Reshaping a nanobody against Buchnera CyaY

The surface this nanobody covers on CyaY, an iron-sulfur cluster assembly protein from Buchnera, is a run of beta strands and their neighbouring loops, with nonpolar, polar and charged side chains on display. All structures and effects on binding here are computed, and none is measured.

Target sequence: MKKKLNTKKENNNFYILVNDLFLKIEDNLNLYENEIDIDYEIQDYVMTITFSNKTLIIINKQEPLQQIWLATMQNGYHFDYKNNQWICNRSNKNFWEIFENACSIQSNKDLIFCKK

Starting nanobody: QVQLVESGGGSVQAGGSLRLSCAASGVIRGIFLAGWFRQAPGKQREFVAAIFEPLGKTYYADSVKGRFTITRDNAKNTMYLQMDSLKPEDTAVYYCNANIDTADGYLDAYWGQGTQVTVSS

The predicted pose of the binder on its target:
């Protein structure tokens, strides 16, 4: 039996949290715009980041699951929002730990993101 | 136990065509981002093409754009790389890669073992 407990309120909170995450990602990428050749676009809550070597990172919301999905050249990840953080459901690592590392590998630069 | 199995590699003359296949075996709920990489002897592995399944959006390295086409058959959990107008510099081992949403509810990356493509001048 499918039960949509608090779906309306949870959906509003989820979209606020996803929007906040996407804004923070943009802020960090923009800080590096003069150091690395990165393009990104956001369409319908899908962010696509293209690095100079043409590899990709894709971040996508998954509303029915209340998750953020991340695809990198190294792996894929599901994140749940817990304790004011996006947490990988398999490794329990924070989103920024994983995302920062993936961006560093794919840009071949040691990137440190400060606006988390 | 999800596995990716490549097929379709081989030898062709320059200007020829090959079609690579990558089939996902096992119980999966879907493929999120899938694509192809290649590695020539003595070189680093490089990106070739990818497809983002939820939107059907495709991406290509500049060196293959217009010559290679990535597609997918959702019913067979298989993706294809059609390679036309092949050049000697396309010679490499081609690897498929996919981020797969497994039945256990995890998104993981999988790699095939590779298939050789050889293009003679």
């Amino acid at each position: 039996m499918k039960k949509k407990l608090n779906t309306k309120k949870e959906n509003n909170n989820f979209y606020i949290l996803v929007n906040d995450l996407f804004l923070k990602i943009e802020d960090n990428l923009n800080l590096y715009e003069n150091e690395i050749d990165i393009d990104y676009e956001i369409q319908d809550y899908v962010m696509t980041i293209t690095f100079s070597n043409k590899t990709l990172i894709i971040i996508n919301k998954q509303e029915p699951l209340q998750q953020i999905w991340l695809a990198t050249m190294q792996n894929g990840y599901h994140f749940d929002y817990k304790n004011n953080q996006w947490i990988c459901n398999r490794s329990n690592k924070n989103f920024w730990e994983i995302f920062e590392n993936a961006c560093s590998i794919q840009s071949n630069k040691d990137l440190i993101f400060c606006k988390k | 136990q999800v596995q990716l199995v490549e097929s379709g590699g081989g030898s062709v003359q320059a200007g020829g065509s090959l079609r690579l296949s990558c089939a996902a075996s096992g119980v999966i709920r879907g493929i999120f981002l899938a694509g192809w990489f290649r590695q020539a002897p003595g070189k680093q592995r490089e990106f070739v093409a990818a497809i983002f399944e939820p939107l059907g959006k495709t991406y290509y390295a500049d060196s293959v754009k217009g010559r290679f086409t990535i597609t997918r058959d959702n019913a067979k959990n298989t993706m294809y790389l059609q390679m036309d107008s092949l050049k000697p510099e396309d010679t490499a081992v081609y690897y498929c890669n996919a981020n797969i949403d497994t039945a256990d509810g995890y998104l993981d990356a999988y790699w095939g073992q590779g298939t050789q493509v050889t293009v003679s001048s």

Residues are numbered sequentially along each chain, without an antibody numbering scheme. Mutations are always in the binder, mostly in its CDR1, CDR2 and CDR3 loops. Each design is built from and compared with the baseline, the best design so far.

1. Problem: In the binder's CDR3, Leu107 rests on target Trp69, Gly76, Tyr77 and His78, while Ala109 touches target Asn75 and hydrogen-bonds to it through the backbone. Should we expect L107R with A109D to boost binding? Solution: No, expect a steep decline. The model finds no reliable binding arrangement. Putting charges at two nonpolar contacts probably costs too much in lost hydration, though either mutation could be responsible. The starting design remains the baseline.

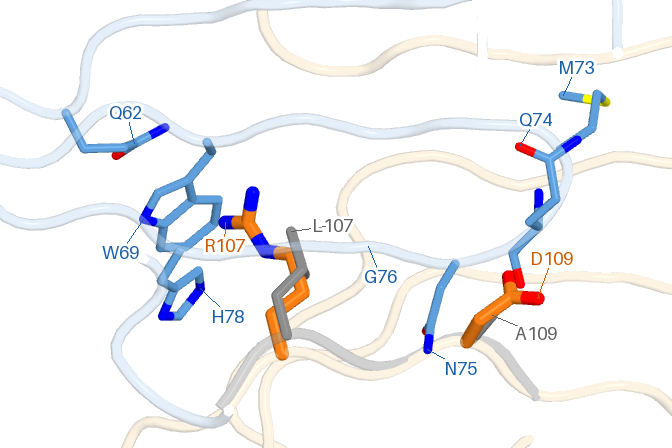
L107R and A109D laid onto the earlier pose near target Trp69, Asn75 and His78, with old side chains gray, new ones orange and target residues blue. Throughout, dashed lines are the polar contacts of just the one model drawn; the discussion ignores those that don't recur across predictions.

2. Problem: The binder's CDR3 has Asp101 against target Trp69 and Asp108 in a salt bridge with target Arg90. Do D101I and D108Y give better predicted affinity? Solution: Yes, better affinity is predicted, and both are carried forward. Ile101 keeps the Trp69 contact, and Tyr108 lies against Arg90 and hydrogen-bonds to it. Elsewhere, some polar contacts form and others break. Isoleucine plausibly suits a tryptophan ring better than a carboxylate does, but the two mutations are not separated.

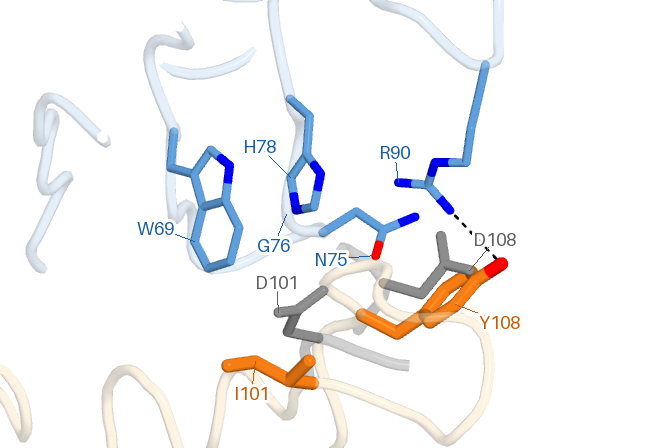
D101I and D108Y with target Trp69 and Arg90.

3. Problem: Leu33, in the binder's CDR1, sits against target Ile58 and Ala71. What happens to binding with L33H? Solution: Binding probably deteriorates sharply, and no convincing complex emerges. These target side chains offer no hydrogen-bond partners, so a polar ring is likely a poor substitute for leucine. Leu33 stays.

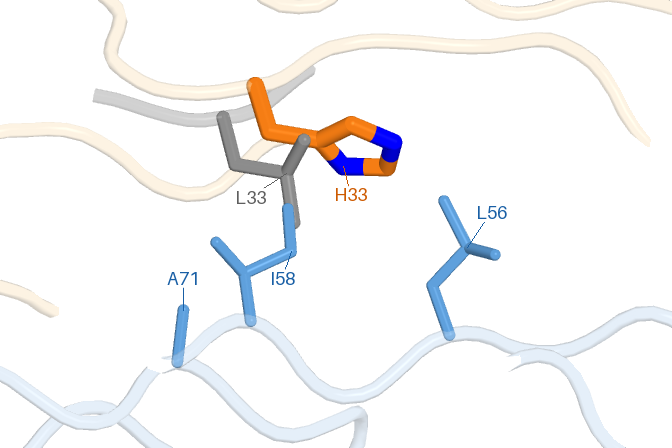
L33H with target Leu56, Ile58 and Ala71.

4. Problem: Glu53, in the binder's CDR2, has no consistent contact with the target. Is E53V likely to strengthen binding? Solution: Yes, likely, and Val53 joins the baseline. The valine makes no consistent contact either, so contacts do not explain the gain. An effect on loop shape or overall charge is possible.

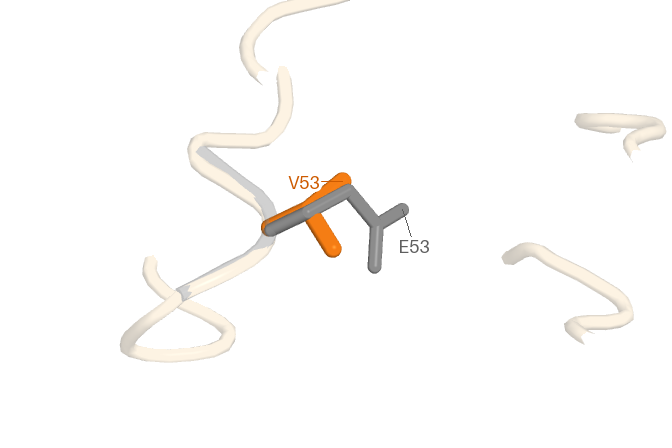
E53V, with no target residue close enough to be drawn.

5. Problem: Binder Leu33 now leans on target Ile58. Asn99, in CDR3, touches target Ala71 and hydrogen-bonds to the target backbone at Thr72 and Gly76. Should we expect L33T with N99Y to boost binding? Solution: No, expect a large drop, with no dependable placement of the binder. Threonine offers less nonpolar surface, and tyrosine may be too long for those backbone bonds. Neither is kept.

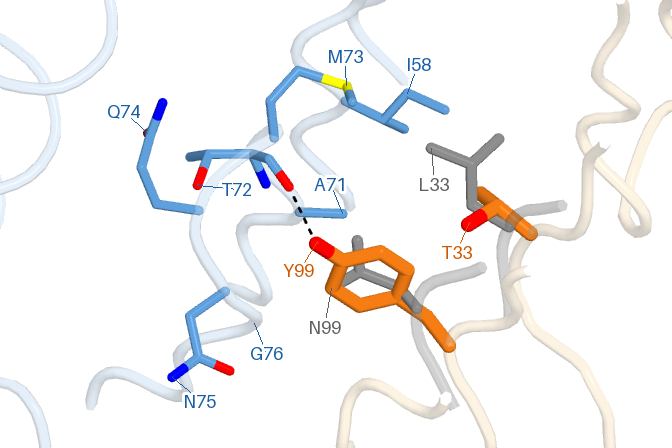
L33T and N99Y with target Ile58, Ala71, Thr72 and Gly76.

6. Problem: In the binder's CDR2, Phe52 covers target Val46, Ile58 and Asn60, and Leu55 meets target Val46. Asn97, in CDR3, only grazes target Met73. Do F52T, L55S and N97L give better predicted affinity? Solution: No, far poorer affinity is predicted, and the complex cannot be modelled with confidence. Two small polar side chains probably leave the nonpolar patch uncovered, although Leu97 may contribute. The baseline stands.

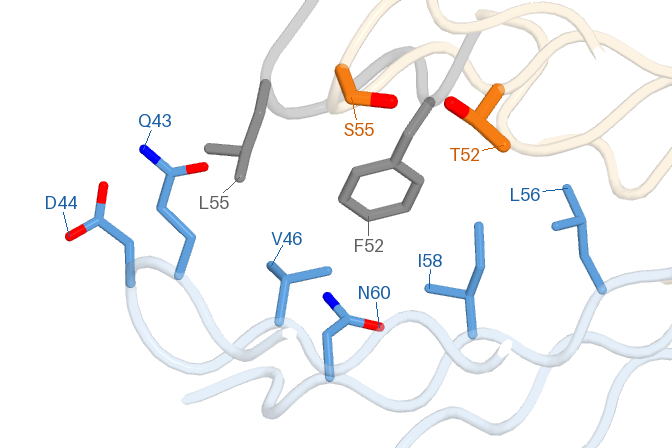
F52T and L55S with target Val46, Ile58 and Asn60.

7. Problem: Phe32, in the binder's CDR1, contacts target Asn60, Trp69 and Ala71, and binder Phe52 spans target Val46, Ile58 and Asn60. What happens to binding with F32L and F52Y? Solution: Binding probably deteriorates greatly, so both are dropped. Leu32 merely brushes Ala71, while Tyr52 keeps Val46 and Ile58 but loses Asn60. Losing the ring beside Trp69 is a plausible cause, though the added hydroxyl may also fit badly.

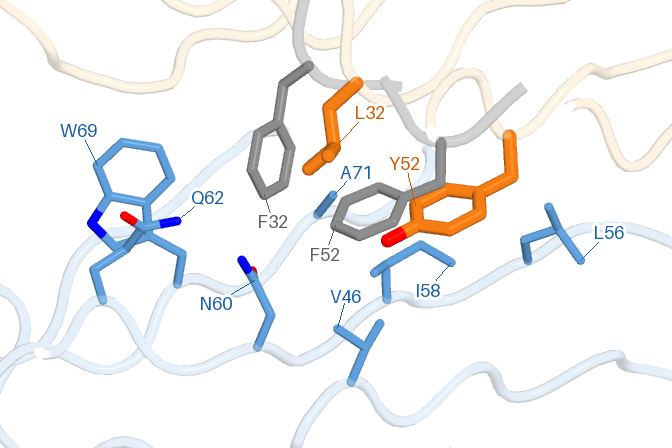
F32L and F52Y with target Val46, Ile58, Asn60, Trp69 and Ala71.

8. Problem: Binder Phe32 still lies against target Asn60, Trp69 and Ala71, and Tyr106, in CDR3, rests on target Arg90. Are F32Y and Y106W likely to strengthen binding? Solution: Yes, likely, and both enter the baseline. Tyr32 retains Trp69 and Ala71 and hydrogen-bonds to Asn60. Trp106 spreads over target His78, Asn89 and Arg90, although binder Tyr108 loses its hydrogen bond to Arg90. The new bond, the broader ring or both could account for the gain.

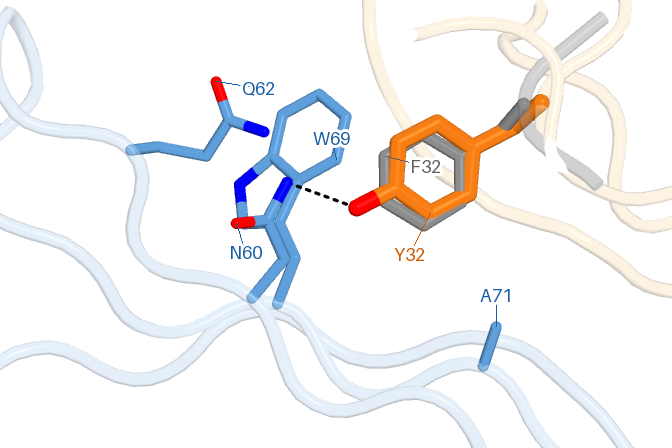
F32Y with target Asn60, Trp69 and Ala71.

9. Problem: Binder Leu55 touches target Val46. Tyr59, also in CDR2, lies across target Thr48 and Leu56 and hydrogen-bonds to Thr48. Should we expect L55S with Y59I to boost binding? Solution: No, expect a marked decline. Ser55 has no lasting target contact, and Ile59 reaches only Leu56. Both replacements seem too short to do the earlier jobs, and neither is retained.

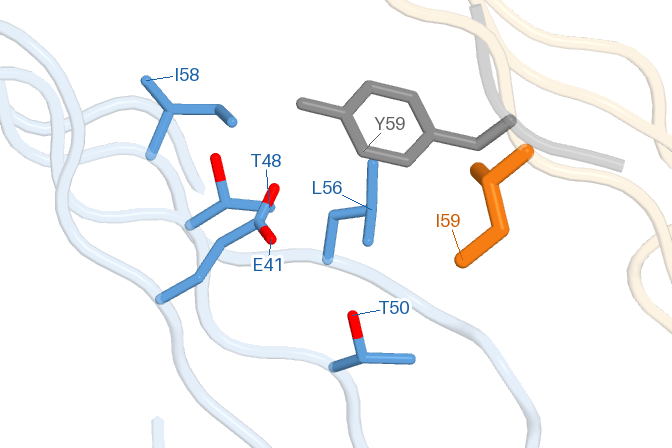
Y59I with target Thr48, Leu56 and Ile58.

10. Problem: Binder Tyr32 bonds to target Asn60 and touches Trp69 and Ala71. Binder Trp106 covers target His78, Asn89 and Arg90, and binder Tyr108 also meets Arg90. Do Y32F, W106Y and Y108G give better predicted affinity? Solution: No, poorer affinity is predicted. Phe32 keeps its neighbours without the hydrogen bond, Tyr106 loses Asn89, and Gly108 leaves Arg90 and only skims target Asn75 and Gly76. These losses may add up. The baseline is unchanged.

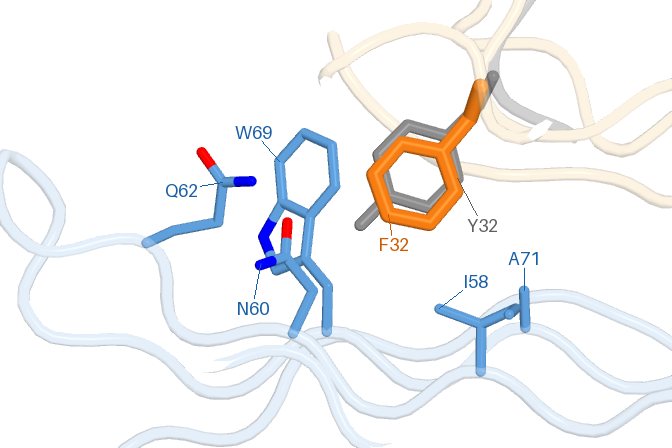
Y32F with target Asn60, Trp69 and Ala71.

11. Problem: Binder Leu33 contacts target Ile58, binder Tyr59 engages target Thr48 and Leu56, and binder Ile101 meets target Trp69. What happens to binding with L33T, Y59S and I101T? Solution: Binding probably deteriorates severely, and all three are discarded. Thr33 and Thr101 make only glancing contact. Ser59 keeps Leu56 and bonds to the backbone of target Lys54, but loses Thr48. That new bond apparently cannot repay so much lost nonpolar contact.

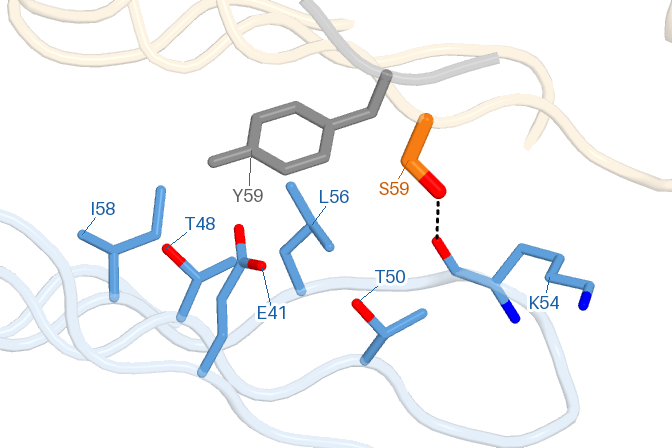
Y59S with target Thr48, Lys54 and Leu56.

12. Problem: Lys57, in the binder's CDR2, forms a salt bridge with target Glu41. Binder Tyr32 bonds to target Asn60, and binder Trp106 spans target His78, Asn89 and Arg90. Are Y32F, K57L and W106F likely to strengthen binding? Solution: No, they probably weaken it. Leu57 gives up the salt bridge and scarcely reaches target Gln43, Phe32 cannot make the hydrogen bond, and Phe106 misses Asn89. As in design 10, undoing Tyr32 and Trp106 accompanies a predicted decline, but a third mutation clouds the cause. The baseline holds.

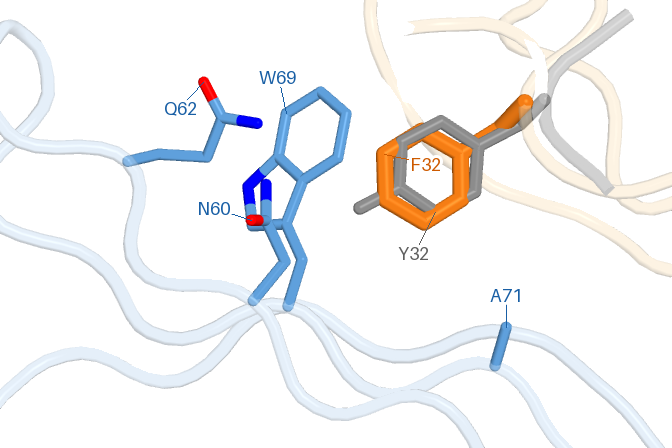
Y32F with target Asn60, Gln62, Trp69 and Ala71.

13. Problem: Binder Tyr32 engages target Asn60, Trp69 and Ala71, and binder Asn99 bonds to the target backbone at Thr72 and Gly76. Binder Leu107 nestles against target Trp69, Gly76 and His78. Should we expect Y32Q, N99T and L107M to boost binding? Solution: No, expect a heavy loss, as the model settles on no credible complex. Glutamine lacks the ring, threonine may fall short of the backbone, and methionine is more flexible than leucine. Any of these could matter, and none is kept.

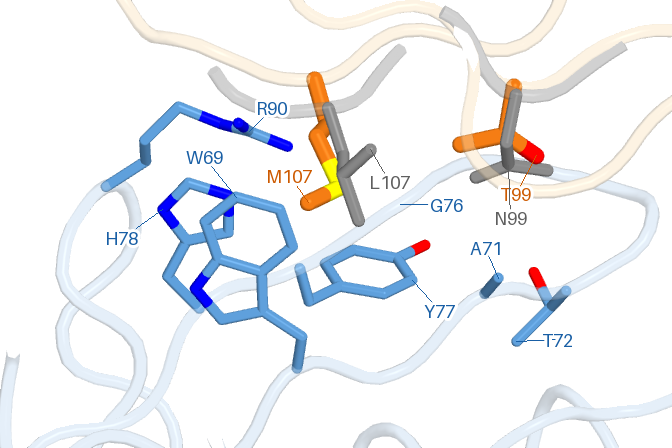
L107M and N99T laid onto the earlier pose near target Trp69, Thr72, Gly76 and His78.

14. Problem: Binder Asn97 makes only faint contact with target Met73. Does N97R give better predicted affinity? Solution: No, much poorer affinity is predicted. Arg97 lies against Met73 and hydrogen-bonds to the target backbone at Thr72 and Met73, while binder Asn99 loses its bond to target Gly76. The added contacts do not explain the decline. Perhaps confining a long, charged side chain costs more than they return. Asn97 stays.

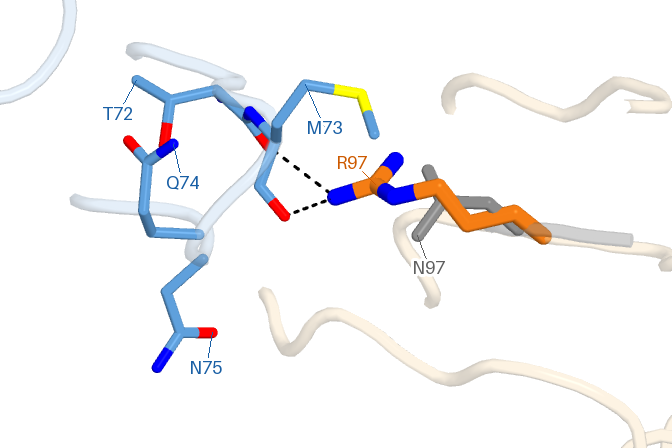
N97R with target Thr72, Met73, Gln74 and Asn75.

15. Problem: Binder Phe52 rests on target Val46 and Ile58, while Gly105, in CDR3, just brushes target Trp69 and His78. What happens to binding with F52I and G105E? Solution: Binding probably deteriorates substantially, and neither is adopted. Ile52 keeps Ile58 but trades Val46 for target Thr48 and Leu56. Glu105 only grazes target Met1 and His78. Being nonpolar may not be enough at position 52, or the loop may need glycine's flexibility at 105.

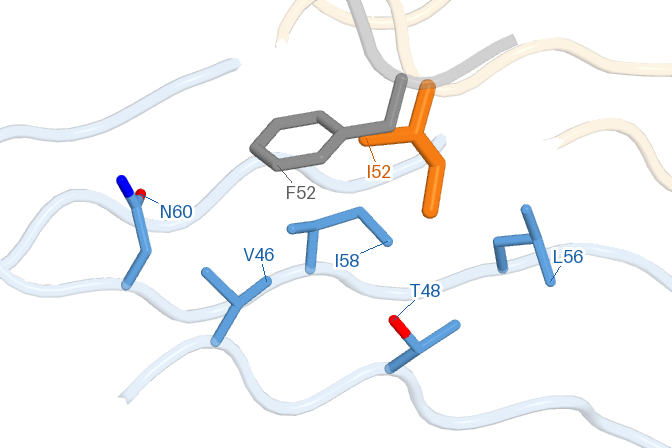
F52I with target Val46, Thr48, Leu56 and Ile58.

16. Problem: Binder Asn99 touches target Ala71 and bonds to the target backbone at Thr72 and Gly76. Binder Tyr108 lies on target Arg90, and binder Ala109 on target Asn75. Are N99H, Y108D and A109L likely to strengthen binding? Solution: Yes, likely, and all three join the baseline. His99 keeps Ala71 and bonds to the backbone at Thr72 and Asn75, and Asp108 restores the salt bridge with Arg90. Leu109 extends over target Met73, Gln74 and Asn75, while binder Leu107 gains a backbone-to-backbone bond with Gly76. A closer fit along this stretch may outweigh contacts lost elsewhere with Ala71 and His78, but no single mutation can be credited.

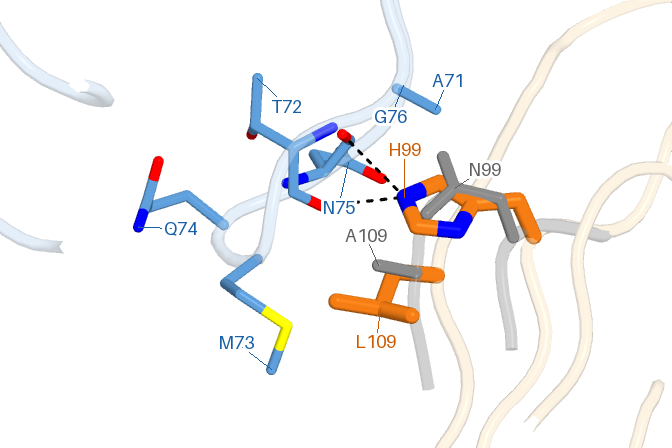
A109L and N99H with target Thr72, Met73, Gln74 and Asn75.

17. Problem: Binder Phe52 contacts target Val46 and Ile58, binder Leu55 shares Val46, and binder Gly105 skims target His78. Should we expect F52N, L55F and G105L to boost binding? Solution: No, expect a sharp fall. Asn52 keeps Ile58 and hydrogen-bonds to target Thr48 but leaves Val46. Phe55 reaches target Gln43 and Val46, while Leu105 makes little contact and binder Leu107 loses its bond to target Gly76. Removing the ring at 52 or the glycine at 105 is again a possible cause. The baseline remains.

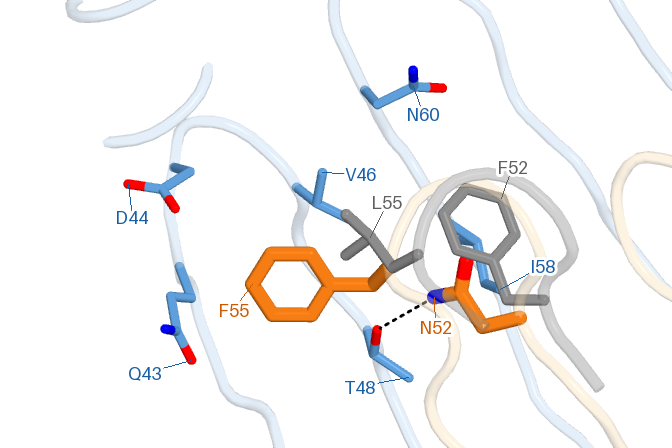
L55F and F52N with target Gln43, Val46, Thr48 and Ile58.

18. Problem: Binder Leu107 sits against target Trp69, Gly76 and His78, with a backbone-to-backbone bond to Gly76. Does L107V give better predicted affinity? Solution: No, poorer affinity is predicted. Val107 touches the same three residues, but the backbone bond disappears. The shorter side chain, branched close to the backbone, may shift the loop out of position. Leu107 stays.

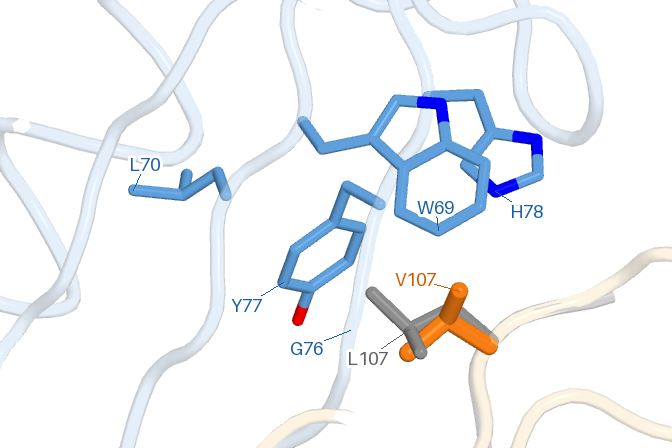
L107V with target Trp69, Gly76, Tyr77 and His78.

The best design overall is design 16, which carries F32Y, E53V, N99H, D101I, Y106W and A109L, with Asp108 back as it began. Its interface is modelled with confidence, and it is predicted to bind far better than the starting nanobody.

Final nanobody: QVQLVESGGGSVQAGGSLRLSCAASGVIRGIYLAGWFRQAPGKQREFVAAIFVPLGKTYYADSVKGRFTITRDNAKNTMYLQMDSLKPEDTAVYYCNAHIITADGWLDLYWGQGTQVTVSS

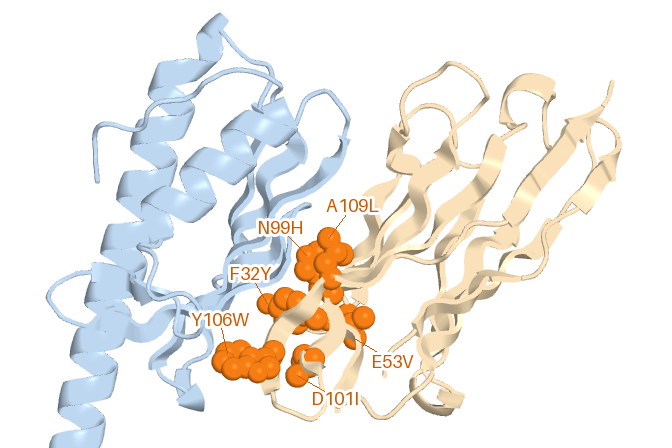
The final complex, with the target pale blue, the binder pale orange and the side chains that differ from the start as orange spheres.

What does this target want from a binder? The predictions favor nonpolar cover for target Val46 and Ile58, supplied by binder Leu33, Phe52 and Leu55, and for target Trp69, supplied by binder Tyr32, Ile101 and Leu107. Tyrosines at binder positions 32 and 59 combine that kind of packing with hydrogen bonds to target Asn60 and Thr48. Along the target stretch from Ala71 to Asn75, the predictions favor binder His99 as a partner for the backbone, alongside the nonpolar reach of binder Leu109.

Target Arg90 is well served in the models by a broad ring at binder position 106 and either aspartate or tyrosine at 108. The favored design also keeps salt bridges from binder Lys57 to target Glu41 and from binder Asp62 to target Lys54, and prefers valine to glutamate at 53 for reasons the contacts leave open.

The predictions argue against histidine at binder position 33, arginine at 97 and valine at 107, each tested alone. Less certainly, because the mutations come in groups, they discourage replacing Phe52 or Gly105, giving up the rings at 32 and 59, and putting small polar or charged side chains on the nonpolar contacts.